Target, the quinol monooxygenase YgiN: MSEIIEWVLEMDVRDGQGDNVQPLLEEMVQAAEADEPRTLHCEFYMSDDRRTCTVLERYADNAAVMAHFAQFGGRFADRFTELFMPVRLTVYGPATAAVMSVLAGYGGVRLDRVAGFHR

Starting design, a 75-residue minibinder: MSEAEIQALVVAEFKEFMAEHEKNGLTEEVLEEIEEEKEKLKERIQKSDEYDDDLKEKLKLLLAAAFALYKYKYR

The two are predicted to dock like this:
Amino acid sequence: MSEIIEWVLEMDVRDGQGDNVQPLLEEMVQAAEADEPRTLHCEFYMSDDRRTCTVLERYADNAAVMAHFAQFGGRFADRFTELFMPVRLTVYGPATAAVMSVLAGYGGVRLDRVAGFHR
Amino acid sequence: MSEAEIQALVVAEFKEFMAEHEKNGLTEEVLEEIEEEKEKLKERIQKSDEYDDDLKEKLKLLLAAAFALYKYKYR
């Protein structure tokens, strides 16, 4: 059975914050890549007009998610919420109630995998 | 209890507190009250004899993440 946790978070860039986005995203990606070996994907995508941002995240398991939350909470959370307004959060896989509780401010739905594989 | 179970209980306690205060409308005063309760919970965690230092730090950082995501509405 897969323990993989993934999510897609769609966000709007807050008015006046556009120039602050790229520096924060680069810091977050670098920190995750350096310090979170079990964060398997962390990829940010911008719309052509630079008004929306979508992040795709993938974690080895729930413990990996909780480790990410610790680094995020310690380093990035306040700056992140100053830049972005969440639009939709969808979580895929066996995320625990603890994971969903940390994400509660952003809401969202959790979906089970009913078929598929990972490489 | 496992580390995962302890994390779940602590985060659930804070989530329930945030939801209860939100019932009165989310104002700057309400956010200040929620932050005060977060700090009280952090202090209780720090003073606990049941958790090692690593778990105490993880718990406090999880609360910081949860509160930040909660308060996005007031940014």

The site is mostly helical. One stretch of the target runs from Met66 to Glu82 and another from Ala98 to Tyr106, with Met85 and Pro86 on a strand and Arg14 in a loop. The binder meets this surface with its first and third helices and its final loop. All structures and changes in binding described here come from computation, not from measurement. Each trial edits the best design so far, called the parent sequence.

Trial 1. Leu69, on the binder's third helix, rests against the target's Phe72, Leu103 and Tyr106. How would binding shift if the binder took on Leu69 to Val?

Result: It would likely weaken greatly. The variant has no reliably predicted bound position. Valine is shorter than leucine and may fail to reach this hydrophobic cluster.

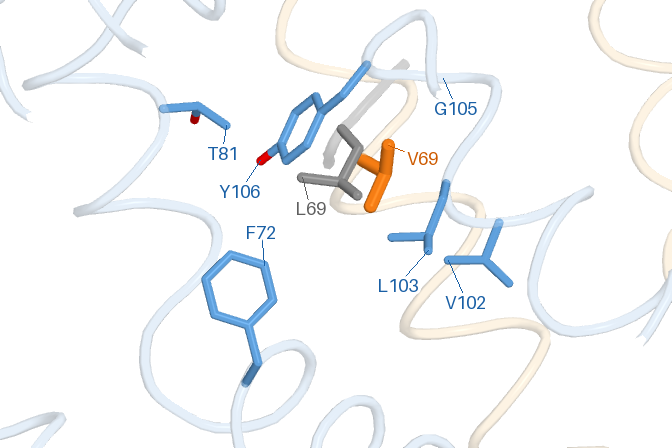
Binder Leu69 to Val near target Phe72, Leu103 and Tyr106, with the old side chain gray, the new one orange and target residues blue. Each close-up shows one of several predicted models, with close polar atoms joined by dashes; the text counts only contacts that most of the models share.

Trial 2. Binder Tyr72, in the final loop, makes a backbone hydrogen bond to target Arg14 and touches Met85, Pro86, Gly105 and Tyr106. Does Tyr72 to Trp improve binding?

Result: No, it makes predicted binding worse. Tryptophan reaches the target's Leu9, Met11, Phe80, Thr81, Phe84 and Pro86, and hydrogen-bonds to the Phe84 backbone. Meanwhile, binder Leu69 loses target Leu103 and Tyr106. Accommodating the larger ring may disturb more valuable packing nearby.

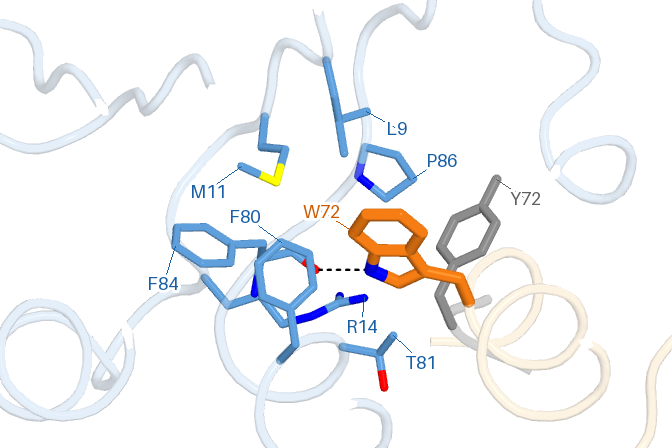
Binder Tyr72 to Trp among target Leu9, Met11, Phe80, Phe84 and Pro86.

Trial 3. The parent sequence still has Tyr72 against the target's Met85, Pro86 and Tyr106. Would Tyr72 to Arg be a step backward?

Result: Yes, predicted binding worsens sharply, and no dependable placement emerges. A positive charge probably suits this largely nonpolar patch poorly, especially with target Arg14 close by.

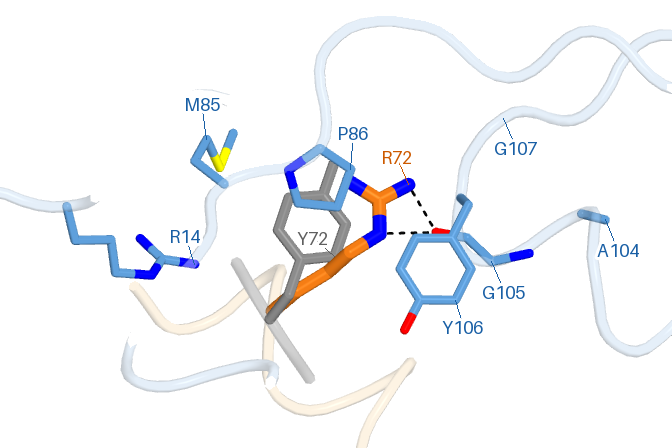
Binder Tyr72 to Arg near target Arg14, Met85, Pro86 and Tyr106.

Trial 4. On the binder's third helix, Ala64 touches target Gly73 and Ala66 touches target Val102. What do Ala64 to Leu and Ala66 to Gly together do to binding?

Result: They are predicted to impair it. Leu64 still meets only Gly73, Gly66 hardly reaches Val102, and binder Arg75 loses its packing against target Asp78. Glycine may cost both contact and helix stability, but neither edit is tested alone.

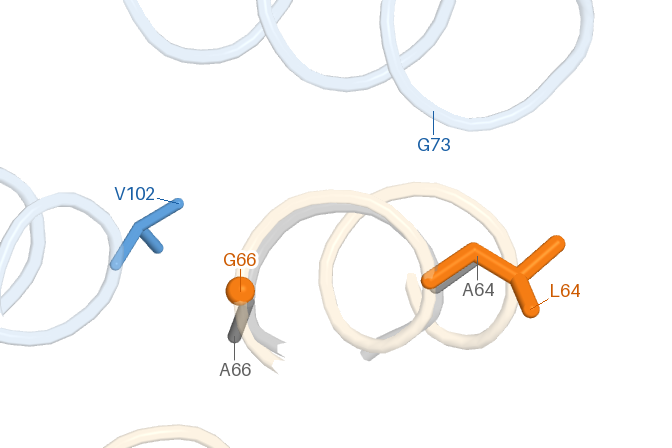
Binder Ala64 to Leu and Ala66 to Gly, with target Gly73 and Val102.

Trial 5. Leu62, also on the binder's third helix, lies against the target's Met66 and Phe69. Judge the Leu62 to Ser variant: does binding drop?

Result: Yes, predicted binding drops steeply, leaving the binder's placement uncertain. Small, polar serine probably cannot cover the methionine and aromatic ring as leucine does.

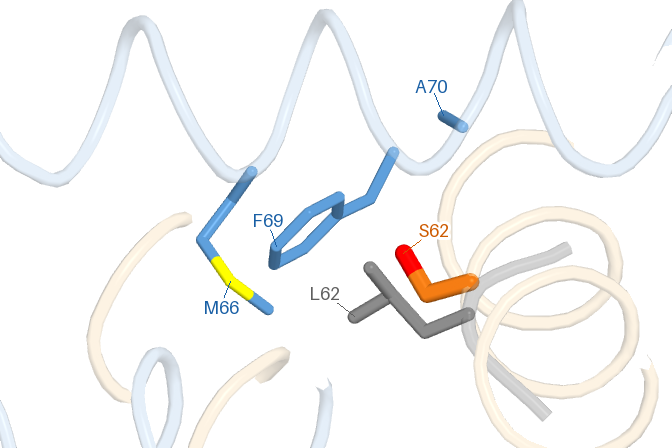
Binder Leu62 to Ser beside target Met66, Phe69 and Ala70.

Trial 6. Take the same binder leucine, with its contacts to target Met66 and Phe69. Should we expect Leu62 to Ile to boost binding?

Result: Yes, a large boost is predicted, and this variant becomes the parent sequence. Ile62 keeps both contacts and adds target Ala70. Isoleucine is the same size as leucine but branches closer to the backbone, so the gain plausibly comes from shape.

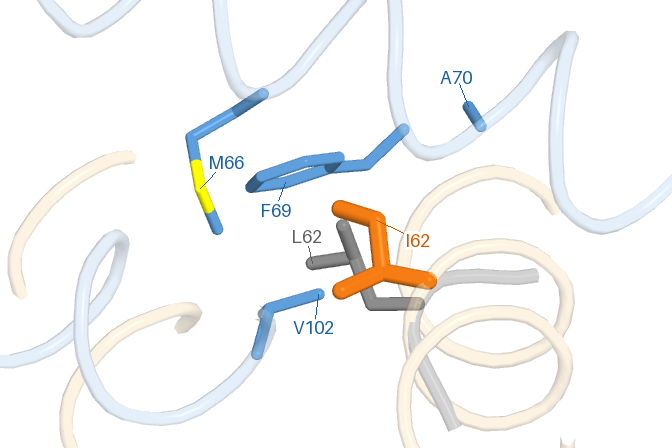
Binder Leu62 to Ile beside target Met66, Phe69, Ala70 and Val102.

Trial 7. In the new parent sequence, neighboring Leu61 touches the target's Ala70 and Gly74. How would binding shift with Leu61 to Val?

Result: It would likely weaken a great deal. Val61 retains only Ala70, and binder Ile62, Ala64 and Ala66 lose their respective contacts with target Ala70, Gly73 and Val102. Such scattered losses suggest that branching near the backbone here changes how the helix sits.

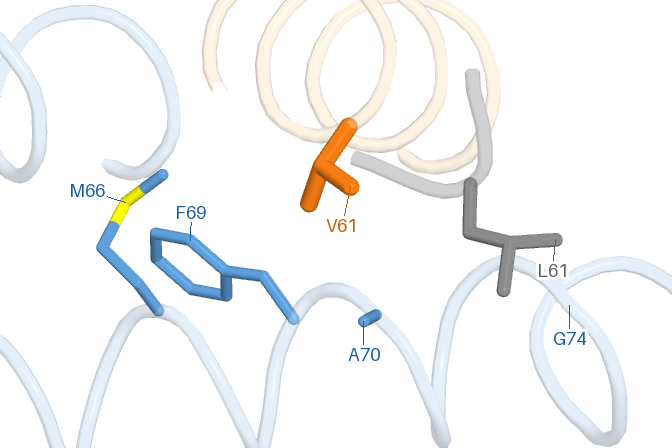
Binder Leu61 to Val near target Met66, Phe69, Ala70 and Gly74.

Trial 8. Binder Leu61 therefore remains against target Ala70 and Gly74. Does Leu61 to Gly improve binding?

Result: Yes, predicted binding improves, and the edit joins the parent sequence. Gly61 only grazes the target's Phe69, Ala70, Gly73 and Gly74. Binder Lys58 now reaches target Ala70, while binder Val11 loses target Ser101. Removing the side chain may let the helix settle against this flat patch of small residues.

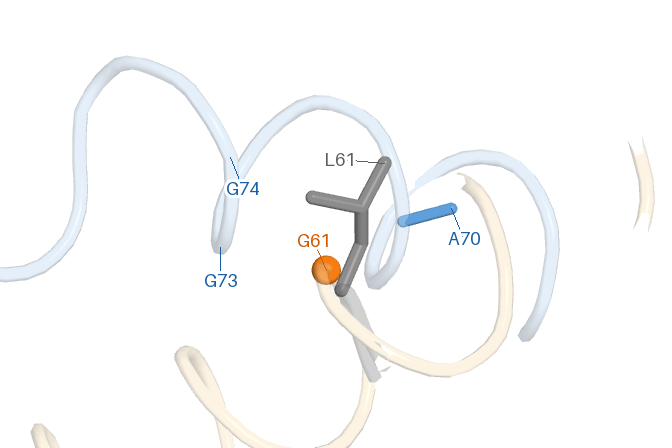
Binder Leu61 to Gly opposite target Ala70, Gly73 and Gly74.

Trial 9. Ala4, on the binder's first helix, has no consistent contact with the target. Would Ala4 to Leu be a step backward?

Result: No, the prediction is more like standing still, and the edit is not kept. Leu4 reaches the target's Ala63 and Met66, but these contacts may be too peripheral to matter.

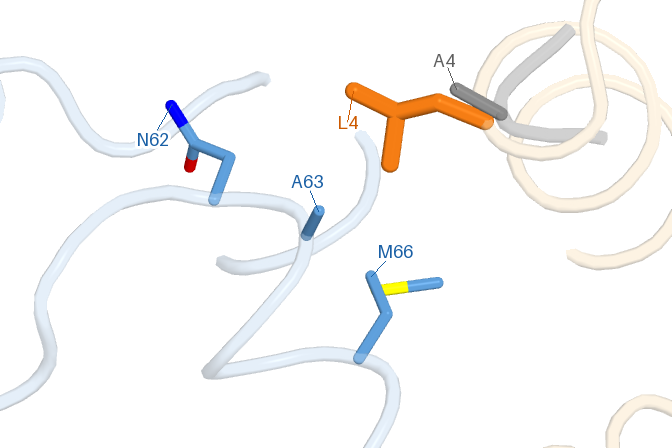
Binder Ala4 to Leu near target Asn62, Ala63 and Met66.

Trial 10. Binder Tyr72 now touches the target's Met85, Pro86 and Tyr106, and keeps its backbone hydrogen bond to Arg14. What does Tyr72 to Met do to binding?

Result: It leaves predicted binding about unchanged, so tyrosine stays. Methionine gives up target Arg14 and Met85, keeps Pro86 and Tyr106, and adds Thr81, while binder Lys73 meets target Gly105. A flexible hydrophobic chain seems an adequate substitute for the ring.

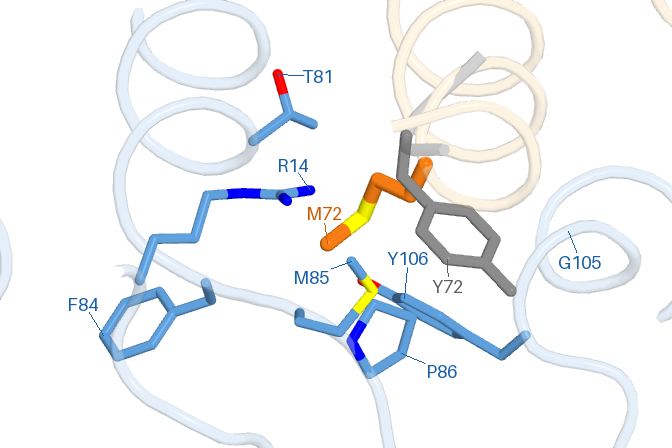
Binder Tyr72 to Met among target Arg14, Thr81, Met85, Pro86 and Tyr106.

Trial 11. Binder Val11, on the first helix, and Ala66, on the third, both touch target Val102. Judge the variant with Val11 to Trp and Ala66 to Ser: does binding drop?

Result: Yes, computed binding drops a long way. Trp11 spreads over the target's Ala98, Ser101 and Val102, and Ser66 keeps Val102, but binder Gln7 loses target Met66. The bulky ring may displace the first helix, though the serine could also be responsible.

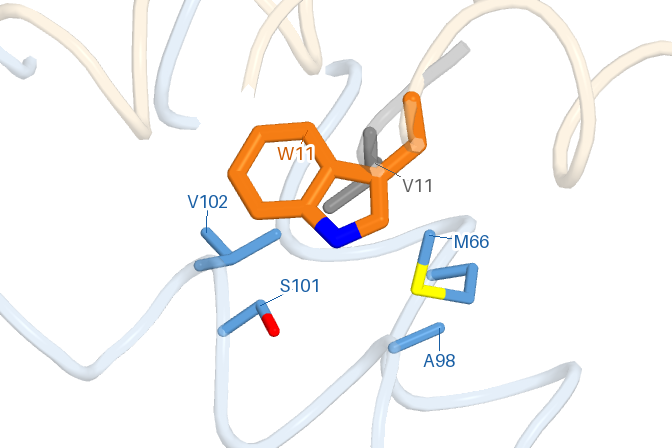
Binder Val11 to Trp near target Met66, Ala98, Ser101 and Val102.

Trial 12. The binder's last residue, Arg75, lies along target Asp78, Thr81 and Glu82. It forms salt bridges with both acids, a hydrogen bond to Thr81 and a backbone hydrogen bond to target Arg14. Should we expect Arg75 to Thr to boost binding?

Result: No, expect little change, and the parent sequence keeps arginine. Threonine still touches Thr81 and Glu82 but makes none of those polar links. Salt bridges at a mobile chain end may earn little because water competes for the charges.

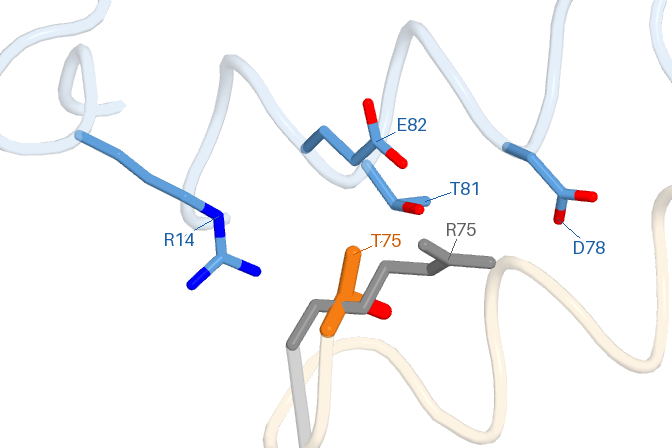
Binder Arg75 to Thr beside target Arg14, Asp78, Thr81 and Glu82.

Trial 13. Binder Gly61 lightly brushes the target's Phe69, Ala70, Gly73 and Gly74. How would binding shift with Gly61 to Phe?

Result: It would probably weaken severely. No bound arrangement is predicted with confidence. This flat patch presumably offers no pocket for a rigid ring, which could push the helices apart.

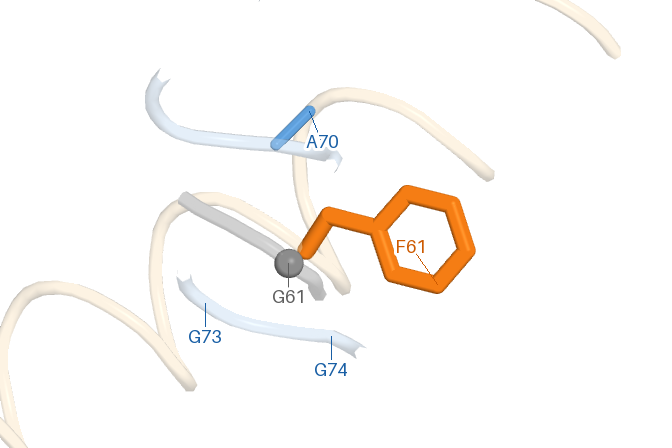
Binder Gly61 to Phe opposite target Ala70, Gly73 and Gly74.

Trial 14. Binder Gly61 skims that same patch, while Ile62 rests on target Met66, Phe69 and Ala70. Does Gly61 to Ile together with Ile62 to Lys improve binding?

Result: No, the pair makes predicted binding far worse, with no trustworthy placement. Isoleucine branches as valine does at 61, and lysine brings a charge to a hydrophobic contact. Either could account for the loss.

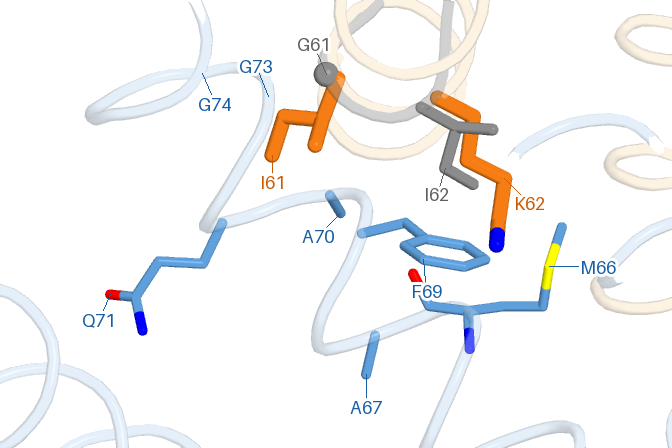
Binder Gly61 to Ile and Ile62 to Lys, laid onto the parent sequence's pose near target Met66, Phe69, Ala70, Gly73 and Gly74.

Trial 15. Binder Ala68, on the third helix, touches target Ala77, and binder Tyr72 meets target Arg14, Met85, Pro86 and Tyr106. Would Ala68 to Val with Tyr72 to Ile be a step backward?

Result: No, predicted binding stays roughly level, and neither edit is kept. Val68 contacts the target's Ala77, Asp78 and Thr81, while Ile72 contacts Thr81, Pro86 and Tyr106. Binder Lys73 gains target Gly105, but binder Lys71 loses its salt bridge to Asp78. The edits may each be neutral, or they may offset one another.

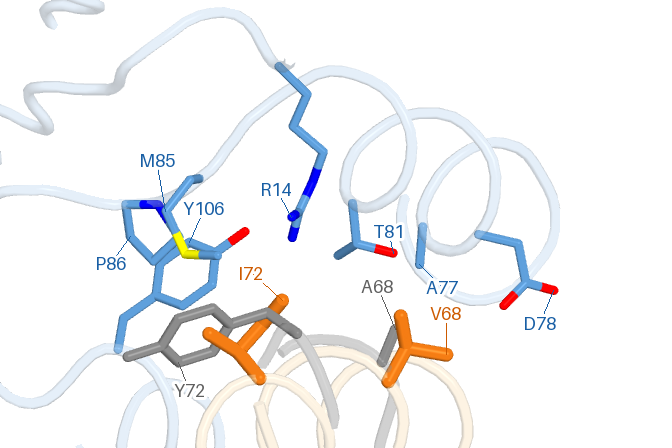
Binder Ala68 to Val and Tyr72 to Ile near target Ala77, Asp78, Thr81, Pro86 and Tyr106.

Trial 16. Start again from binder Tyr72, hydrogen-bonded to target Arg14 and lying against Met85, Pro86 and Tyr106. What does Tyr72 to Phe do to binding?

Result: Modelled binding is essentially unchanged, and the parent sequence stands. Phenylalanine keeps the packing and adds target Thr81, without the bond to Arg14. Binder Val11 and Lys73 pick up target Ala98 and Gly105, respectively. The tyrosine hydroxyl appears dispensable.

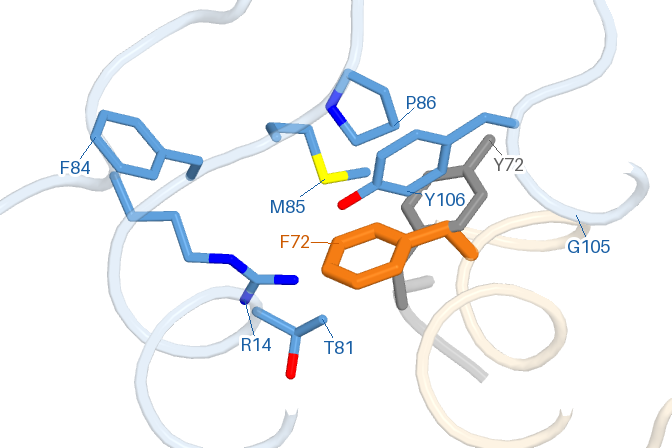
Binder Tyr72 to Phe among target Arg14, Thr81, Met85, Pro86 and Tyr106.

Trial 17. Binder Phe17, on the first helix, makes no lasting target contact, while binder Ala66 touches target Val102. Judge the variant with Phe17 to Ile and Ala66 to Gln: does binding drop?

Result: No, predicted binding climbs, and both edits enter the parent sequence. Ile17 stays away from the interface, Gln66 still touches Val102, and binder Val11 gains target Ala98. These contacts do not clearly explain the gain, and neither edit can be credited alone.

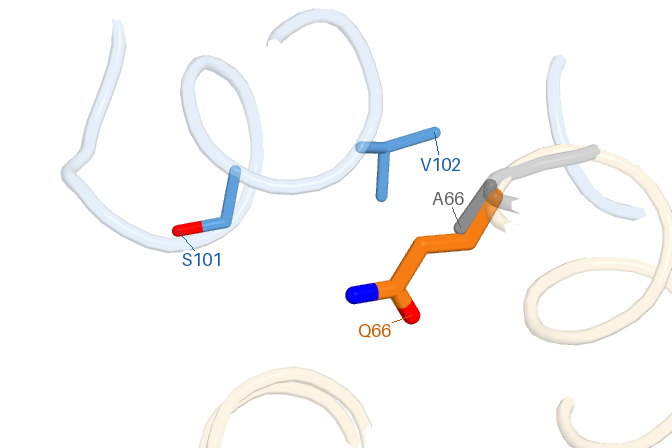
Binder Ala66 to Gln beside target Ser101 and Val102.

The best design overall carries Phe17 to Ile, Leu61 to Gly, Leu62 to Ile and Ala66 to Gln. It is predicted to bind far better than the start, and its interface is modelled with confidence.

Final design: MSEAEIQALVVAEFKEIMAEHEKNGLTEEVLEEIEEEKEKLKERIQKSDEYDDDLKEKLKGILAAQFALYKYKYR

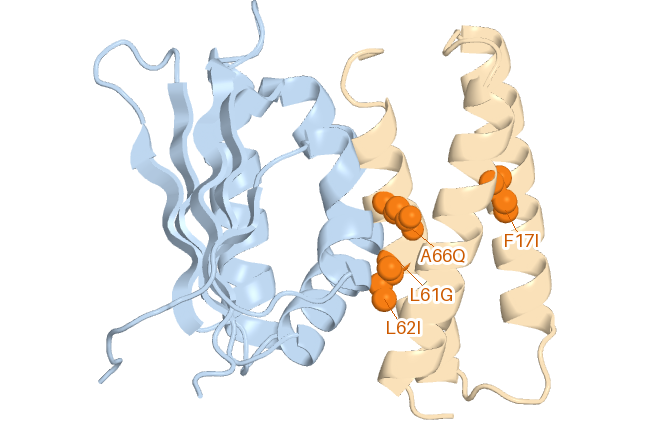
The whole final complex, with the target pale blue, the binder pale orange and the side chains that differ from the start as orange spheres.

What, then, does this target want from a binder? The predictions favor a helix with well-fitted hydrophobic side chains: isoleucine at binder position 62, against target Met66, Phe69 and Ala70, and leucine at 69, against target Phe72, Leu103 and Tyr106. Serine at 62 and valine at 69 are strongly disfavored. At 61, facing small target residues, glycine does best. Leucine there fares much better than valine or phenylalanine, so shape seems to matter along with size.

At binder position 72, the predictions favor a largely hydrophobic side chain no bigger than tyrosine. Phenylalanine and methionine serve about equally well, while tryptophan and especially arginine are best avoided. Gln66 and Ile17 are favored as a pair, whereas Leu64 with Gly66 and Trp11 with Ser66 are disfavored. Extra packing at position 4 and the salt bridges at 75 make little predicted difference, so the fit of the third helix comes first.